The target is a helicase associated domain protein from Streptomyces.

Target sequence: QAPPQPAGRAARQKRQLDHGLAAVEAFRAREGHLDIRQRDTVTLDGEEFKVGQWLNNLRKRWDTLPEDHLQAVTAAGLTPLAQPAHPTSP

Starting nanobody, numbered sequentially rather than by an antibody scheme: QVQLQESGGGLVQAGGSLRLSCAASGSLSGFYYMGWYRQAPGKQREFVAISTSGYSGVAGSVKGRFTISRDNAKNTVYLQMNSLEPEDTAVYYCNVFAGGRRYWGQGTQVTVSA

Predicted complex (target, then binder):
């Protein structure tokens, strides 16, 4: 397990995580589900947020997430692997 | 278990302001979100604002007019609504996502007259 990050870096990483999680919530509110595809975006604070790319990058680092980050993303309903595409809808 | 107490709705003329409050009690340890949604008659419930420990933001449709803030000591979230328009008329719901579960308030009516 990696040692704790310096306080400034840890805080920045947490803010970046929280920003992405807010975008996931905005996506859920718009779509009613969390099947987030790589190209998906959402608007938050008048800015486009590439929530699909954010989630893809999160999944690449899933096994190395700090415990508090892992707890947060799991509580938000995110999983380490994308669900298979549905056979009858996009 | 989380319980929510909303307040601050009412009738206001266009251009006016209202401040909504939502106090959360119960098990709010670890990571959680607090936020606001609204539902106008005949429309889908829509996202308005979210506050986490490291980020707060509002929907694009209310940017510049609505502000979300949080008092962590009281586990209370506020929605300051300025420059209100008739299109903002809706029931506003407080929402908390905590421990993998979503909790909703009963809603408070906001009515903006022309």

All structures and binding effects described here are computed predictions; none is a laboratory measurement.

## Variant 1: edits across the CDRs

The sequence containing F31I+G57H+V58K+G100Y is predicted to bind far more loosely than its parent, the starting design. In the parent, Phe31 in CDR1 rests against target Leu21 and Ala72, and Val58 in CDR2 hydrogen-bonds through its backbone to target Asp45. Binder Gly57 and Gly100 only graze target Asp45 and Ala75, respectively. The variant cannot be placed reliably on the target, so its contacts are unknown, and no single edit can be blamed.

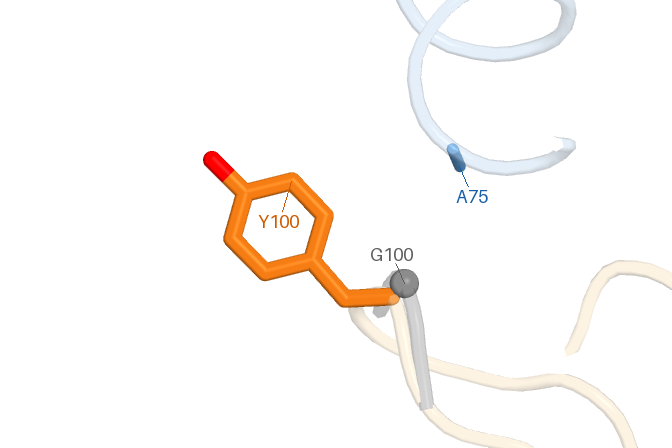
G100Y near target Ala75, overlaid on the parent's pose, with the old side chain gray, the new one orange and target residues blue. Each close-up shows one of several predicted models, with close polar atoms joined by dashes; the text counts only contacts that most of the models share.

## Variant 2: positions 50 and 58

Introducing I50F+V58Y brings a large decline in predicted binding. The parent's Ile50 lies against Ala22 and Glu25 on a target helix, while its Val58 meets the Asp45 loop. Aromatic rings may be too bulky for one or both CDR2 sites, but the model finds no dependable binding arrangement in which to check this.

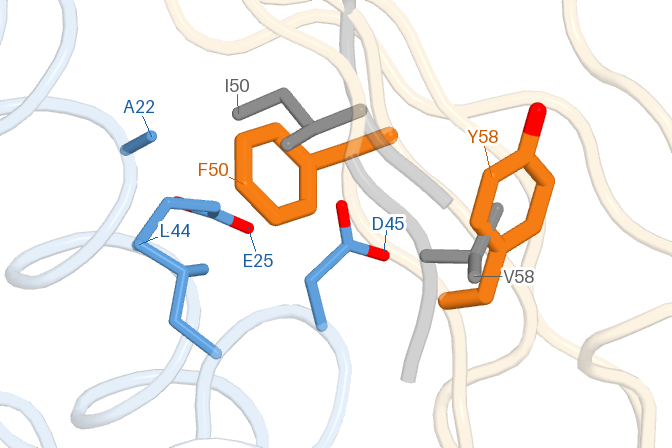
I50F+V58Y with target Ala22, Glu25, Leu44 and Asp45.

## Variant 3: position 102

R102Y renders the binder much less sticky toward the target in the model. Arg102 in CDR3 forms a salt bridge with target Glu25 and lies against the like-charged target Arg28. With tyrosine, no credible complex emerges. Because neutral tyrosine cannot form the salt bridge, the result suggests that this pairing outweighs any repulsion between the arginines.

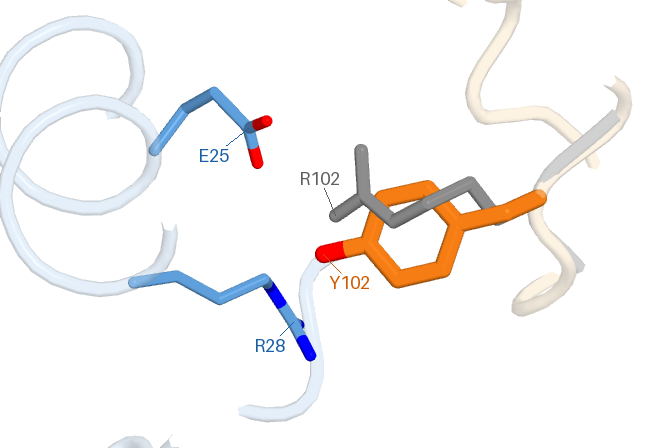
R102Y overlaid on the parent's pose, with target Glu25 and Arg28.

## Variant 4: position 53

The sequence containing S53N is predicted to bind more tightly and becomes the parent. Ser53 in CDR2 hydrogen-bonds to target Asp18, whereas asparagine only brushes that residue. The neighboring binder Thr52 also loses its hydrogen bond to Asp18. These contacts do not explain the gain, though they suggest that the serine's bond is dispensable.

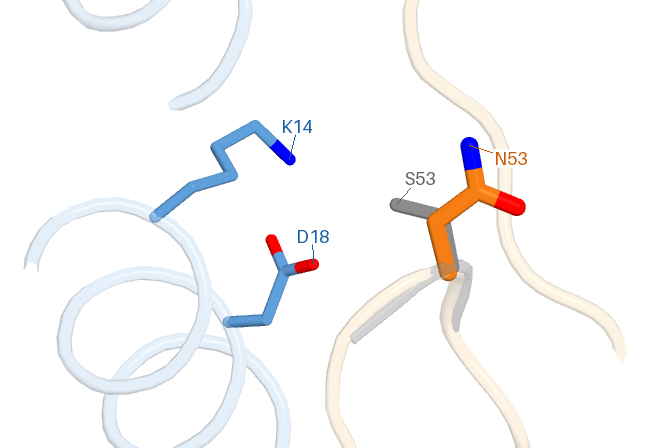
S53N with target Lys14 and Asp18.

## Variant 5: positions 52 and 102

With T52S+R102W comes a steep fall in predicted binding. Serine removes a methyl group from Thr52, which sits against target Asp18, and tryptophan removes the charge that pairs Arg102 with target Glu25. The variant's placement is unresolved. Loss of the salt bridge would fit the R102Y result, although T52S may also contribute.

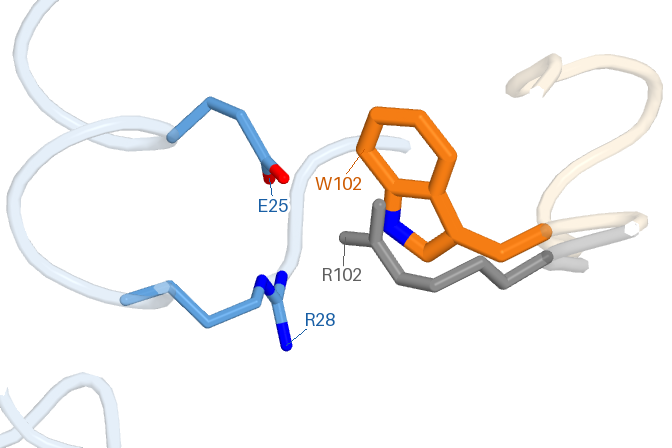
R102W overlaid on the parent's pose, with target Glu25 and Arg28.

## Variant 6: positions 56 and 100

S56G+G100E makes the binder far less sticky in the prediction. In the parent, Ser56 in CDR2 and Gly100 in CDR3 make only marginal contact with target Asp45 and Ala75, respectively, and the variant yields no trustworthy complex. Both edits can alter loop shape, since glycine permits backbone angles that other residues disfavor. G100Y also accompanies a large loss, but neither replacement of Gly100 is tested alone.

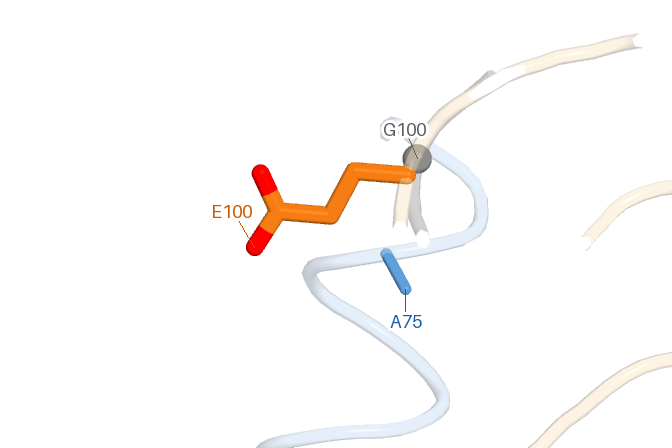
G100E overlaid on the parent's pose, with target Ala75.

## Variant 7: four edits in CDR2

The sequence containing I50V+T52R+G54V+Y55F is expected to bind much more loosely. The parent's Ile50, Thr52 and Gly54 line the target helix from Asp18 to Glu25. Its Tyr55 touches target Asp18, His19, Ala22 and Leu44 and hydrogen-bonds to Asp45. Phenylalanine lacks the tyrosine hydroxyl, and arginine and valine add bulk beside Asp18. With no reliable model of the complex, these possible costs cannot be separated.

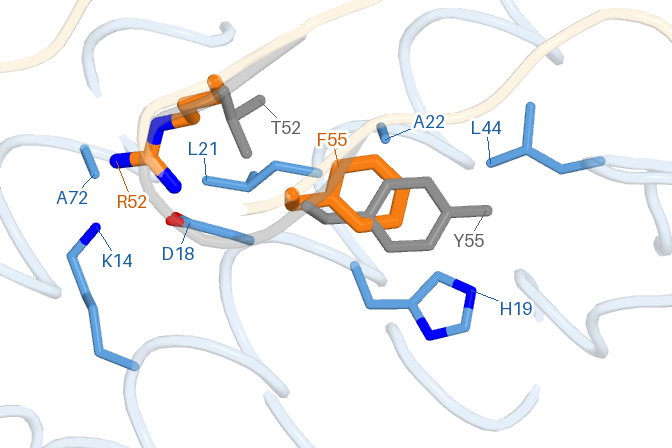
Y55F and T52R overlaid on the parent's pose, with target residues including Asp18, His19, Ala22 and Leu44.

## Variant 8: position 53

Introducing N53E improves predicted binding, and the edit is carried forward. Where asparagine only skims target Asp18, the longer glutamate reaches target Lys14 and forms a salt bridge. Binder Thr52 also regains its hydrogen bond to Asp18. These gains apparently outweigh the cost of placing a negative charge near that aspartate.

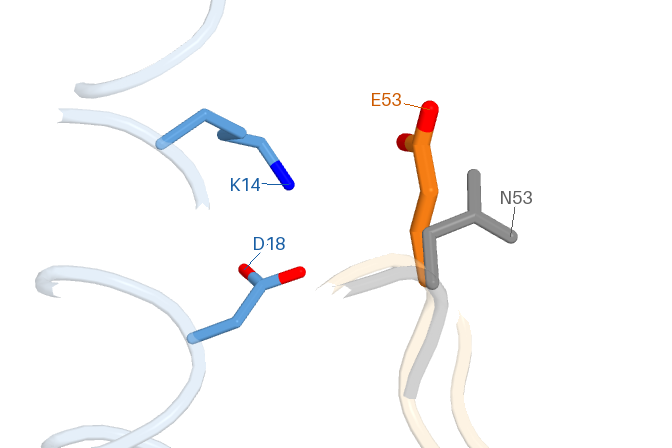
N53E with target Lys14 and Asp18.

## Variant 9: positions 31 and 33

F31Y+Y33L renders the binder stickier in the model, and this variant becomes the parent. Tyr31 keeps the phenylalanine's contacts with target Leu21 and Ala72, adds contact with Asp18 and Ala75, and hydrogen-bonds to Asp18. Its neighbor in CDR1, Leu33, gives up the old tyrosine's hydrogen bond to target Glu25 and settles against Ala76. Binder Thr52 gains contact with target Ala22 but loses its Asp18 bond, and binder Phe97 leaves Ala75.

A hydroxyl suits the aspartate, and leucine suits the alanine-rich surface, but the credit belongs to the two edits jointly.

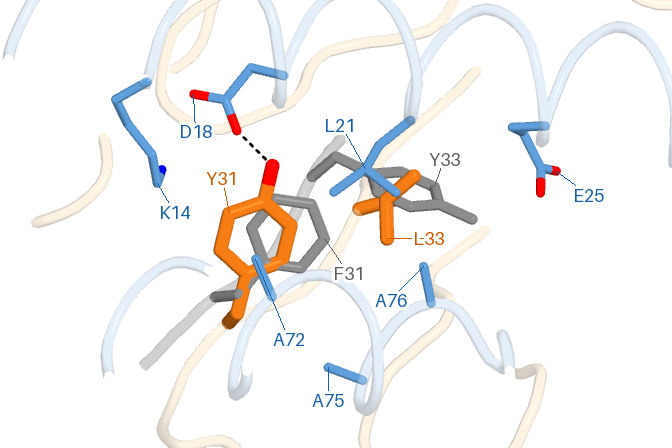
F31Y+Y33L with target residues including Asp18, Leu21, Glu25, Ala72, Ala75 and Ala76.

## Variant 10: position 55

The sequence containing Y55E is predicted to bind far more loosely. The parent's Tyr55 spans the target's helix and the Leu44–Asp45 segment, hydrogen-bonding to His19 and Asp45. Glutamate touches only target Arg15, Asp18 and His19, losing those bonds and the contacts with Ala22 and Leu44. A site that is partly nonpolar and flanked by aspartates probably suits a neutral ring much better than a carboxylate.

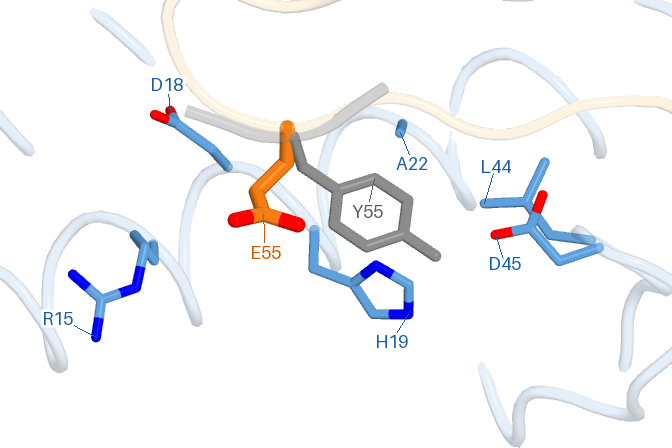
Y55E with target Arg15, Asp18, His19, Ala22, Leu44 and Asp45.

## Variant 11: position 31

Introducing Y31H produces a large drop in computed binding. Histidine touches target Gln71 and Ala72 but loses the tyrosine's hydrogen bond to Asp18 and its contacts with Leu21 and Ala75. Binder Thr52 also loses touch with target Ala22. The smaller, more polar ring seems unable to span the two target helices as tyrosine does.

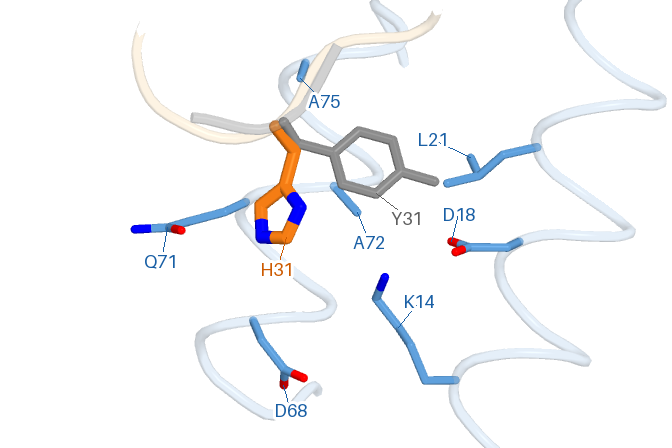
Y31H with target residues including Asp18, Leu21, Gln71, Ala72 and Ala75.

## Variant 12: position 53

E53Q leaves the binder about as sticky as before in the model, and the parent keeps Glu53. Glutamine replaces the salt bridge to target Lys14 with a hydrogen bond and removes the like-charge pairing with Asp18, while binder Leu33 picks up contact with target Glu25. Weaker attraction and reduced repulsion may cancel. Reaching Lys14 with a polar group thus appears to matter more than carrying a charge.

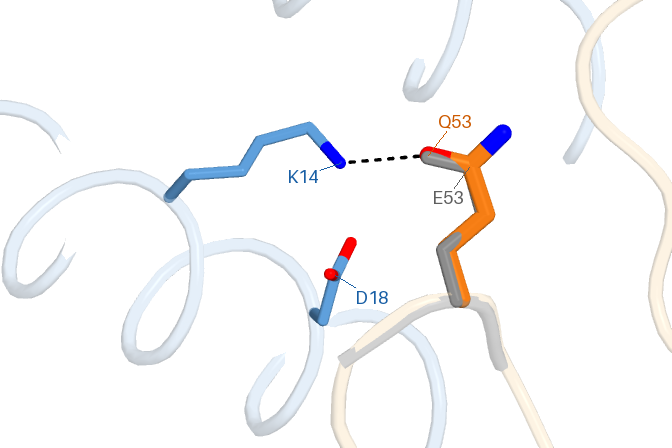
E53Q with target Lys14 and Asp18.

## Variant 13: positions 57 and 99

The sequence containing G57P+G99S is predicted to bind much more loosely. Pro57 in CDR2 presses against target Ala22 and Leu44, where glycine only skirts Leu44 and Asp45. Ser99 in CDR3, like the glycine before it, hardly meets target Ala75.

Elsewhere, binder Tyr31 gains a backbone hydrogen bond with target Gln71 but lies less closely against Asp18 and Ala75. Binder Phe97 regains Ala75, and Tyr55 loses its bond to target His19. Replacing the glycines may unsettle the two tyrosines, though neither edit is isolated.

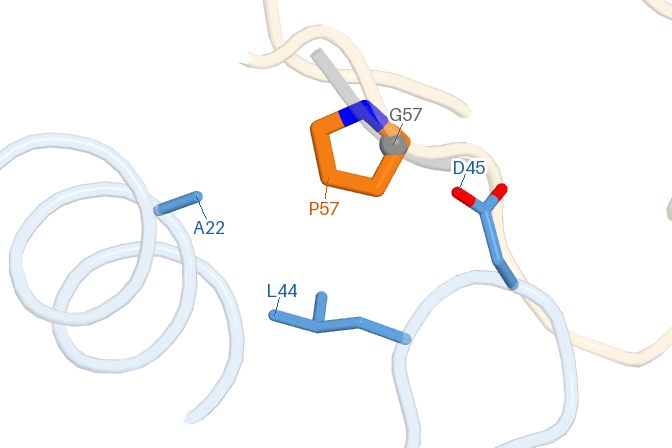
G57P with target Ala22, Leu44 and Asp45.

## Variant 14: position 58

Introducing V58W brings a decline in predicted binding. Tryptophan preserves the valine's backbone bonds to target Asp45, adds a hydrogen bond to that residue and lies against Asp45 and Gly46. Binder Leu33 also gains contact with target Glu25. However, the framework residue Lys63 loses its contact with Asp45, including a hydrogen bond to the target backbone. The large ring may displace an interaction worth more than those it adds.

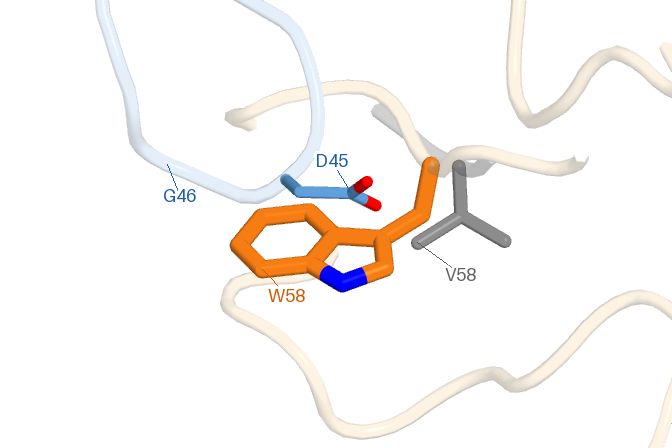
V58W with target Asp45 and Gly46.

## Variant 15: edits in CDR2 and CDR3

G54S+S56N+F97L+A98P renders the binder stickier in the prediction, and all four edits are carried forward. Ser54 keeps the glycine's backbone bond to target Asp18, adds a side-chain hydrogen bond to it and contacts Arg15. Asn56, like serine, only brushes target Asp45. Leu97 gives up the phenylalanine's contacts with target Ala76 and Gly77 and merely grazes Glu25 and Ala75. Neither alanine nor proline at binder position 98 touches the target consistently.

Binder Thr52 recovers its Asp18 bond while leaving Ala22, Tyr31 shifts from Ala75 to Gln71, and Leu33 gains Ala75. Added bonding around Asp18 is a plausible source of the gain, as is stiffening of CDR3 by proline, but the edits are tested only together.

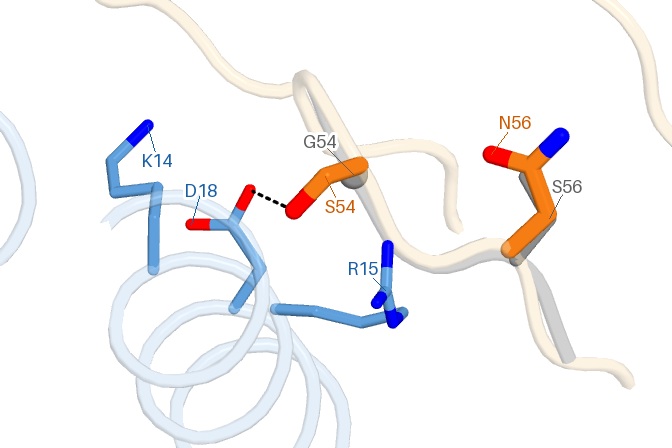
G54S and S56N with target Lys14, Arg15 and Asp18.

## Variant 16: positions 50, 52, 54 and 97

The sequence containing I50K+T52L+S54N+L97F is expected to bind far more loosely. Lysine puts a charge where Ile50 meets target Ala22 and Glu25. Leucine and asparagine remove the hydroxyls of Thr52 and Ser54, both hydrogen-bonded to target Asp18, and phenylalanine returns to position 97. Disruption along the helix is plausible, but the variant's placement is too uncertain to assign a cause.

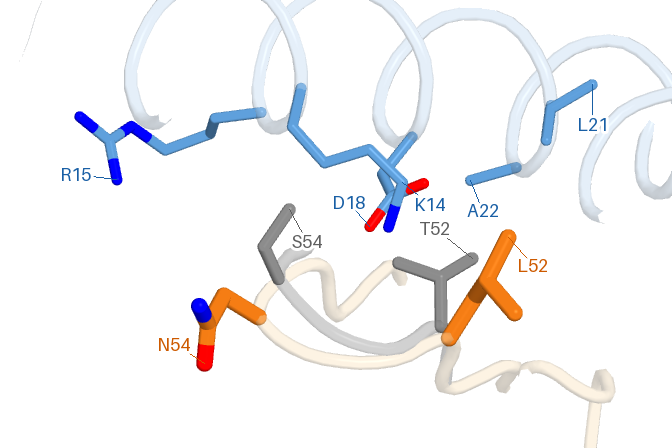
S54N and T52L overlaid on the parent's pose, with target Lys14, Arg15, Asp18, Leu21 and Ala22.

## What the predictions favor

The best design is variant 15, which carries F31Y+Y33L+S53E+G54S+S56N+F97L+A98P relative to the start. It is predicted to bind far better than the starting nanobody, with a confidently modelled interface.

Final sequence: QVQLQESGGGLVQAGGSLRLSCAASGSLSGYYLMGWYRQAPGKQREFVAISTESYNGVAGSVKGRFTISRDNAKNTVYLQMNSLEPEDTAVYYCNVLPGGRRYWGQGTQVTVSA

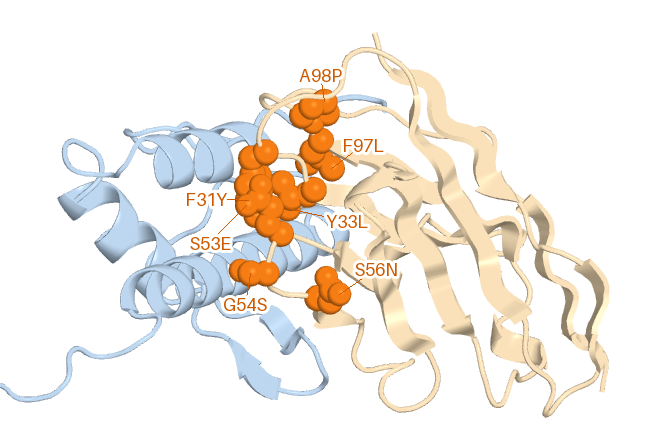
The whole final complex, with the target pale blue, the binder pale orange and side chains that differ from the start as orange spheres.

The predictions favor a binder that surrounds target Asp18 with neutral hydrogen-bond donors, here Tyr31, Thr52 and Ser54. Single edits support tyrosine at binder position 31, spanning the target helices, and at 55, reaching target His19, Ala22 and Asp45. They also support Arg102 opposite target Glu25, which framework Tyr37 hydrogen-bonds as well. Binder position 53 favors a long polar side chain, glutamate or glutamine, that reaches target Lys14.

Nonpolar binder residues cover the alanine-rich surfaces: Leu33 meets target Ala75 and Ala76, Ile50 meets Ala22, and Phe47 meets Ala26, Ala29 and Leu44. At binder position 58, the compact valine bonds to target Asp45 through its backbone and appears to leave room for Lys63.

The edits to avoid are histidine at binder position 31, glutamate at 55, tryptophan at 58 and an aromatic residue in place of Arg102. Replacing binder Ile50, Thr52 or the glycines at 57, 99 and 100 also calls for caution, although that evidence comes only from combined edits. Gly100 ends up forming backbone hydrogen bonds with target Thr74 and Ala75, a close approach that a side chain might disturb.